# Designing a minibinder against a CapF C-terminal domain protein

A tryptophan sat on one of the strands of this site, with a tyrosine further along and loops bearing acidic side chains nearby. The target was a Bacteroidota protein containing a capsular polysaccharide assembling protein CapF C-terminal domain, and the binder was an 88-residue helical minibinder. Every structure and outcome here was computed, not measured.

Target sequence: MKITPLDSFSRDDRGYISEYTHERTGQHLIVFSKAGAVRGGHYHKGLSPSKDPEITILLSGTCTFTWRLAGELDSQSAQVVAPARVEVPPGVWHALYADTDTSFIEMNSLDEHVADTFYEE

Starting binder: MSEEELDDYGEPASTRRGRIVVYLRAAAELAASGALSPSLKKKIVIFAAKNSRRIKNSELQELAEALSDPARAEEVLRRIAERVRRSR

The predicted pose of the binder on its target:
Amino acid sequence: MKITPLDSFSRDDRGYISEYTHERTGQHLIVFSKAGAVRGGHYHKGLSPSKDPEITILLSGTCTFTWRLAGELDSQSAQVVAPARVEVPPGVWHALYADTDTSFIEMNSLDEHVADTFYEE
Amino acid sequence: MSEEELDDYGEPASTRRGRIVVYLRAAAELAASGALSPSLKKKIVIFAAKNSRRIKNSELQELAEALSDPARAEEVLRRIAERVRRSR
Repeated sequence: MKITPLDSFSRDDRGYISEYTHERTGQHLIVFSKAGAVRGGHYHKGLSPSKDPEITILLSGTCTFTWRLAGELDSQSAQVVAPARVEVPPGVWHALYADTDTSFIEMNSLDEHVADTFYEE
Repeated sequence: MSEEELDDYGEPASTRRGRIVVYLRAAAELAASGALSPSLKKKIVIFAAKNSRRIKNSELQELAEALSDPARAEEVLRRIAERVRRSR
């Protein structure tokens, strides 16, 4: 799993402006989460090309990612502050806790996400 | 029963289960007393996420949603603790 802060080329009392590279065409998910919400709790197998890796652009807010290899016990957590790019490889179980209200883009369609999302029971 | 081997520190898997149960019950007591600060709510959810091999995703989602209401939070925490206690 790779977390890359995005440089802000403008920052003032109104906020910031940053760029991200659009690496994939087609549909992208836009996700808003209220503070305290949890997203994910799953992993992907790379059956969809857009999940090898999964690319998330955190647009606003702060979240805490928790991740591990699927099937393993030991997890890691890290706080991610917007704006940031997050890459999640196949086989990595992950969950996102919203420390604040957050918005992110995920570079895949809903269909791609549904077709390549797996839960451990 | 091959999966009940000792962990990296020589502790049985049931001991990790016991630690999860103790934590969740303690969190339930704090919820019942109205003592859940925003930082404690986060710690509880992160603890549950870090123990996702024994705490189901559906339980993690329900817990995160319930922590805004102390009575619901207590109920959910105690239910998860009991299910984990009864699991192998």

At the start, the binder's helix 3 lay against target Thr64, Thr66 and Tyr97. The following loop reached target Trp93, Arg68 and Leu73, and helix 4 covered target Val38. Each variant was made from, and compared with, the incumbent, meaning the best design up to that point.

## 1. S52A

S52A came out behind in the prediction. In the binder's loop, Ser52 had hydrogen-bonded to target Arg68 and rested against Trp93, whereas the alanine variant could not be placed reliably. Alanine lacks the hydroxyl, so the hydrogen bond probably helped to position the loop. The starting design remained the incumbent.

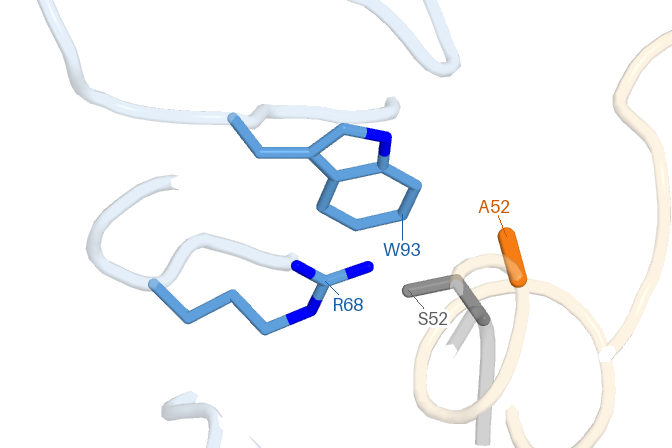
S52A is shown near target Arg68 and Trp93, with the old side chain gray, the new one orange and target residues blue. These views use one predicted model apiece and draw its polar contacts as dashes; the text follows the consensus of the predictions, so the two can differ.

## 2. G10A

With G10A, predicted affinity rose sharply, and the variant became the incumbent. Neither residue at this helix 1 position made lasting contact with the target, although binder Lys42 gained packing against target Thr64. That hardly explained so large a gain. Alanine favors helices more than glycine does and may have steadied the binder's fold.

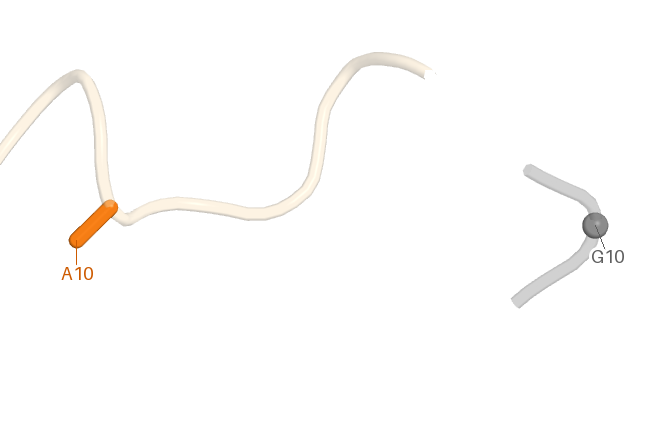
G10A is shown with the old binder laid onto the new pose and no target residue close enough to draw.

## 3. K42I

K42I was predicted to destabilize the complex severely and was discarded. From helix 3, binder Lys42 had hydrogen-bonded to target Thr64, leaned on Thr64 and Tyr97, and formed a salt bridge with Asp99. Isoleucine gave no dependable pose. It could supply a nonpolar surface, but lysine's reach and charged tip were probably needed too.

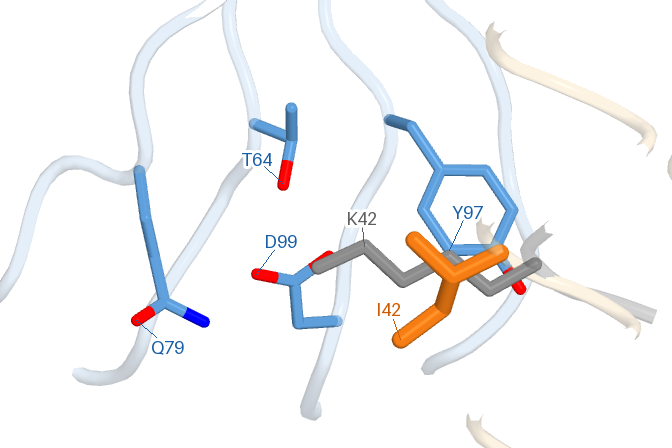
K42I is shown with target Thr64, Gln79, Tyr97 and Asp99.

## 4. R53Y+Q61F

R53Y+Q61F scored below the incumbent and was dropped. Binder Arg53, in the loop, had lain along target Gly71, Glu72, Leu73 and the like-charged Arg68, and formed a salt bridge with Glu120. Tyrosine kept only Leu73. On helix 4, phenylalanine touched target Val38 and Arg39 but lacked Gln61's hydrogen bond to the Val38 backbone.

Elsewhere, binder Arg16 gained a salt bridge with target Asp74, and binder Asn57 traded contact with target Tyr119 for a hydrogen bond to the Gly41 backbone. The lost interactions may have outweighed the new ones, though neither replacement was tested alone.

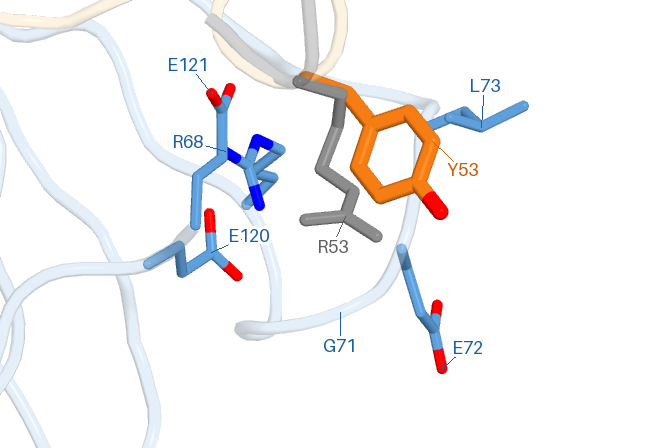
R53Y is shown with target Arg68, Gly71, Glu72, Leu73, Glu120 and Glu121.

## 5. A64H

Predicted affinity was far lower with A64H, which was not kept. Binder Ala64, on helix 4, had sat against target Val38, and with histidine the binding pose became uncertain. A bulky, polar ring probably could not fit where a methyl group had served.

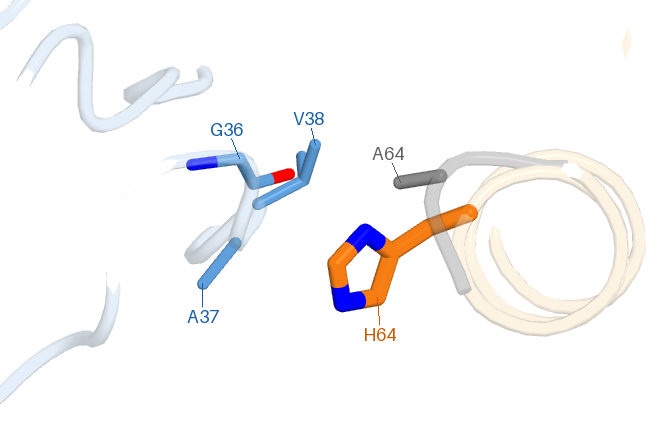
A64H is shown with target Gly36, Ala37 and Val38.

## 6. K42Y+R53A

K42Y+R53A came out far behind in the prediction and was rejected. No trustworthy pose emerged. The pair removed the charges that had linked binder Lys42 to target Asp99 and binder Arg53 to target Glu120. Replacing Lys42 alone had already been very costly, so the result said little about Ala53.

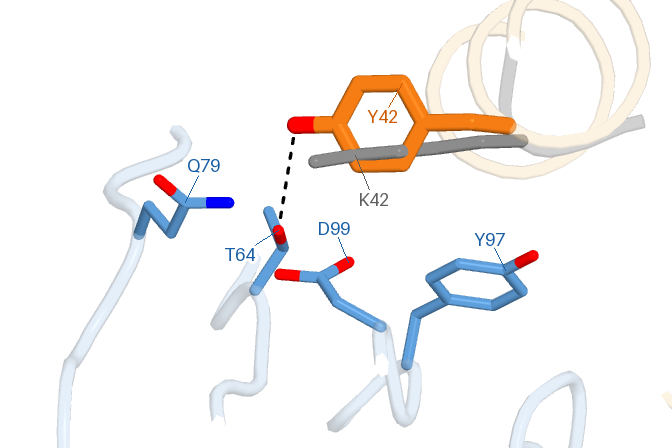
K42Y is shown with target Thr64, Gln79, Tyr97 and Asp99.

## 7. A49T

A49T left predicted affinity about level, and the incumbent stayed. On helix 3, binder Ala49 had touched target Thr66, and threonine reached Trp93 as well. Binder Arg16 gained a salt bridge with target Asp74, while binder Lys42 lost its packing against target Thr64. There seemed to be room for a slightly larger side chain, but no net benefit.

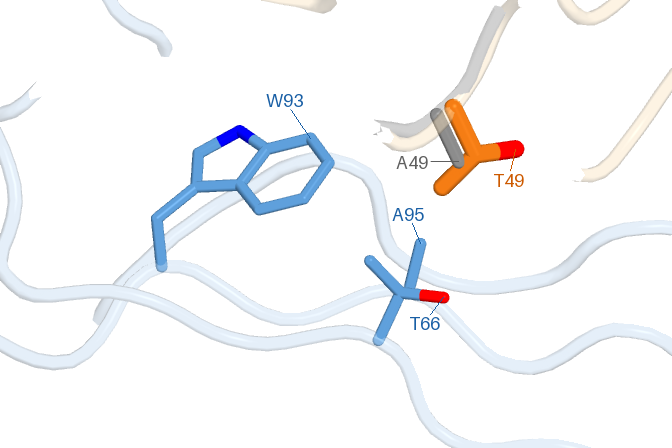
A49T is shown with target Thr66, Trp93 and Ala95.

## 8. R16N

R16N scored about even with the incumbent and was not adopted. Binder Arg16, on helix 2, had only grazed target Leu73, and the shorter asparagine made no persistent contact. This position appeared to contribute little in that design.

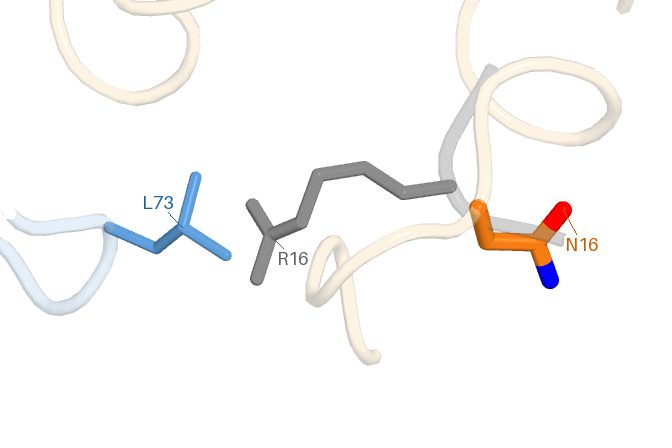
R16N is shown with target Leu73.

## 9. V45I+S52I

Predicted affinity fell steeply with V45I+S52I, so the pair was set aside. Binder Val45, on helix 3, had rested against target Tyr97, and binder Ser52 had engaged target Arg68 and Trp93. The variant's placement was unreliable. Loss of the serine hydroxyl again offered an explanation, and crowding by either isoleucine could have added to it.

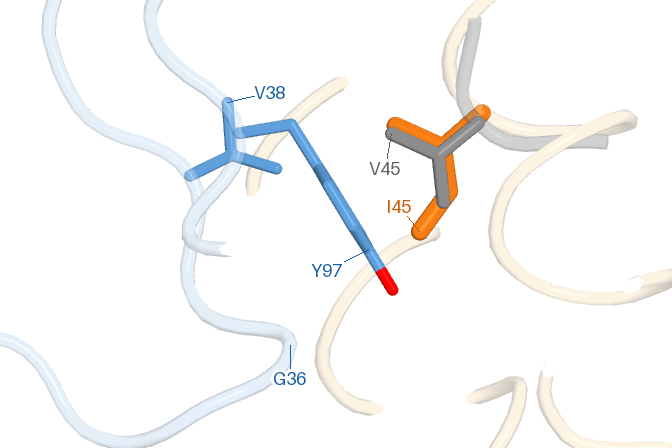
V45I is shown with target Gly36, Val38 and Tyr97.

## 10. K42M+S52G

K42M+S52G scored far below the incumbent and was not retained. The model found no convincing pose. Methionine has roughly lysine's shape but cannot form a salt bridge with target Asp99, and glycine has no hydroxyl for target Arg68. Both losses fitted earlier results, though their shares could not be separated.

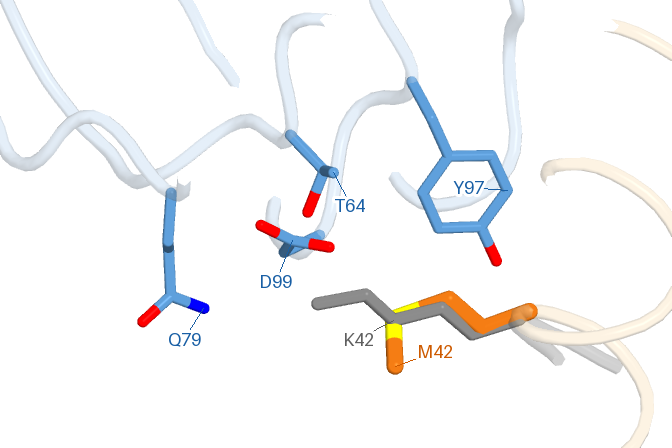
K42M is shown with target Thr64, Gln79, Tyr97 and Asp99.

## 11. P12S+A31V

P12S+A31V came out ahead in the prediction and became the incumbent. Neither position, on helices 1 and 2 respectively, held contact with the target before or after. Binder Lys41 gained contact with target Gly36, while binder Lys42 lost its packing against target Thr64. Removing a helical proline or adding nonpolar bulk may have helped the fold, but neither replacement could be credited alone.

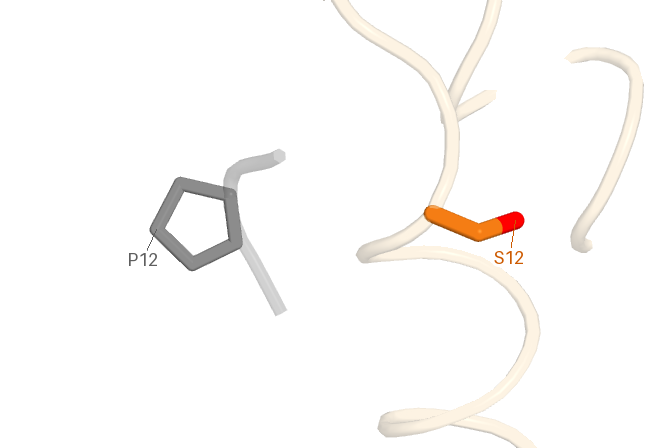
P12S is shown with the old binder laid onto the new pose and no target residue close enough to draw.

## 12. L77A

L77A lowered predicted affinity and was discarded. Neither leucine nor alanine at this position in the binder's helix 5 engaged the target, so the contacts offered no explanation. The larger leucine may have supported the binder's own packing.

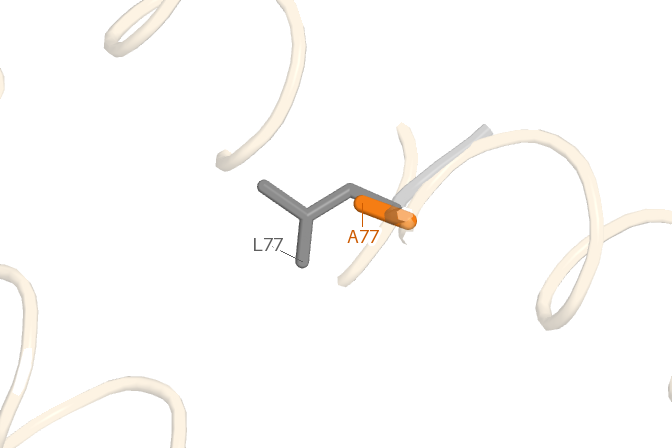
L77A is shown with no target residue close enough to draw.

## 13. P38S+A49G

P38S+A49G was predicted to destabilize the complex greatly and was dropped. On helix 3, binder residue 38 only brushed target Tyr97 as either proline or serine. Binder Ala49 had sat against target Thr66, whereas glycine merely skimmed Thr66 and Trp93. Binder Arg53 lost target Glu72 and its salt bridge with Glu120, although binder Lys42 regained packing against target Thr64. Glycine may have loosened both helix and interface, but its effect was not isolated.

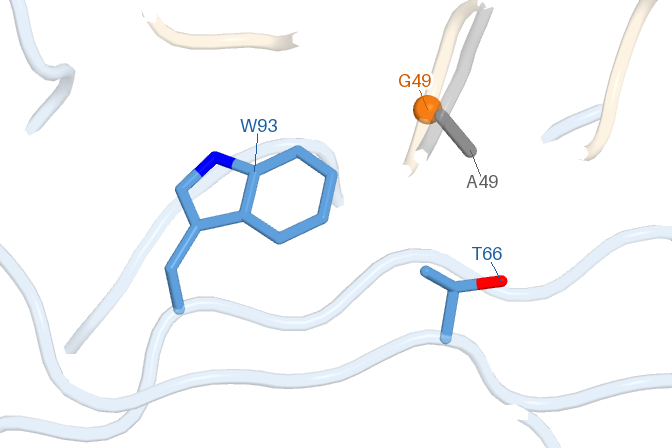
A49G is shown with target Thr66 and Trp93.

## 14. K41N+K50F

Predicted affinity was much lower for K41N+K50F, and the incumbent stood. On helix 3, binder Lys41 had lain against target Gly36, while asparagine just grazed Tyr97. At binder position 50, phenylalanine kept the backbone hydrogen bond to target Ser75 and added packing against Ser75 and Gln76. These modest changes did not explain the size of the drop. Removing two positive charges near an acidic surface may have mattered.

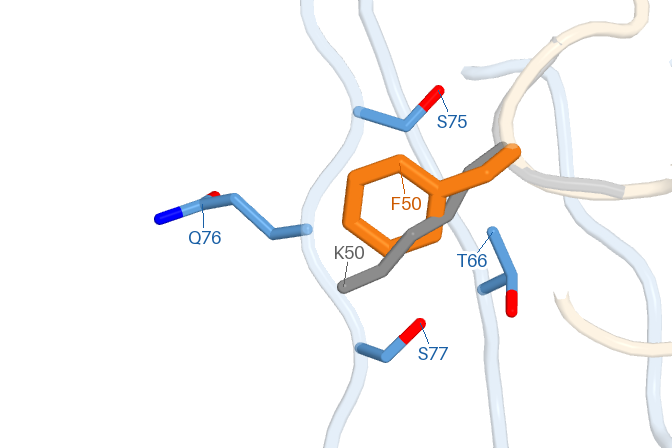
K50F is shown with target Thr66, Ser75, Gln76 and Ser77.

## 15. R54F

R54F scored above the incumbent and took its place. In the binder's loop, Arg54 had made only glancing contact with target Leu73, whereas phenylalanine settled against it. Neighboring Arg53 also gained a hydrogen bond to the backbone of target Gly71. The aromatic ring probably suited the nonpolar leucine better than a charged group did.

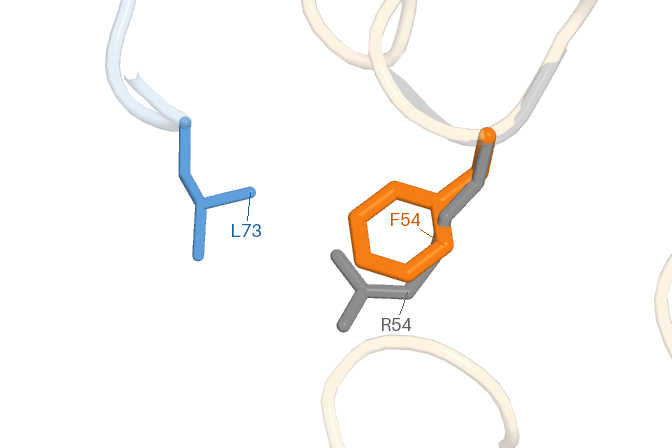
R54F is shown with target Leu73.

## 16. A71E

With A71E, predicted affinity was essentially unchanged, and the replacement was not carried forward. Binder position 71, on helix 5, stayed clear of the target with either side chain. Binder Arg53 lost its salt bridge with target Glu120, suggesting that this bridge was not essential by itself.

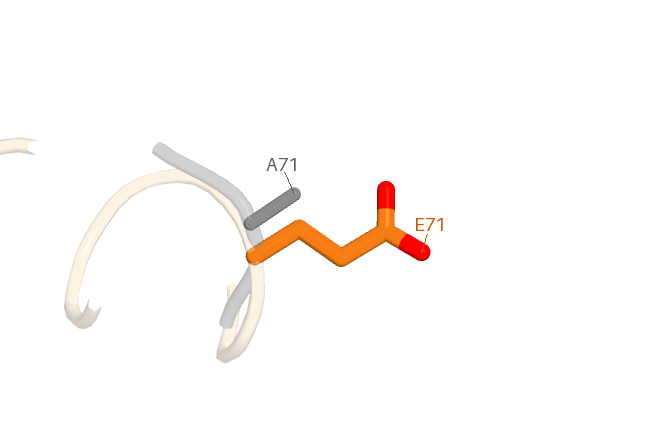
A71E is shown with no target residue close enough to draw.

## The final design

The best design carried G10A+P12S+A31V+R54F. Its predicted affinity was far higher than that of the start, and its interface was modelled with confidence. Binder Arg16, though unchanged, formed a salt bridge with target Asp74 and a hydrogen bond to the Leu73 backbone in this model.

Final binder: MSEEELDDYAESASTRRGRIVVYLRAAAELVASGALSPSLKKKIVIFAAKNSRFIKNSELQELAEALSDPARAEEVLRRIAERVRRSR

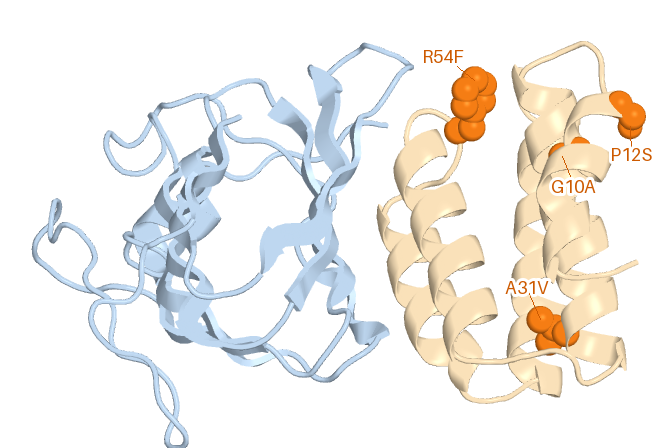
The whole final complex is shown with the target pale blue, the binder pale orange and side chains that differ from the start as orange spheres.

## What this target wants from a binder

The predictions favored two polar anchors on the binder: lysine at 42 for target Thr64, Tyr97 and Asp99, and serine at 52 for target Arg68 and Trp93. Every variant that replaced either came out behind. They also favored phenylalanine at binder position 54 against target Leu73, and small side chains at close approaches: alanine at 64 against target Val38, and alanine or threonine at 49 against target Thr66.

Binder Val45 and Ile46 lay against target Tyr97, and binder Leu60 and Gln61 against target Val38, but none was tested singly. Evidence for keeping binder Lys41, Lys50 and Arg53 likewise came only from paired replacements.

Away from the interface, the predictions favored alanine at binder position 10, Ser12 together with Val31, and keeping Leu77. They argued against removing the anchors' polar groups, placing a bulky ring at binder position 64, and, less certainly, putting glycine into helix 3.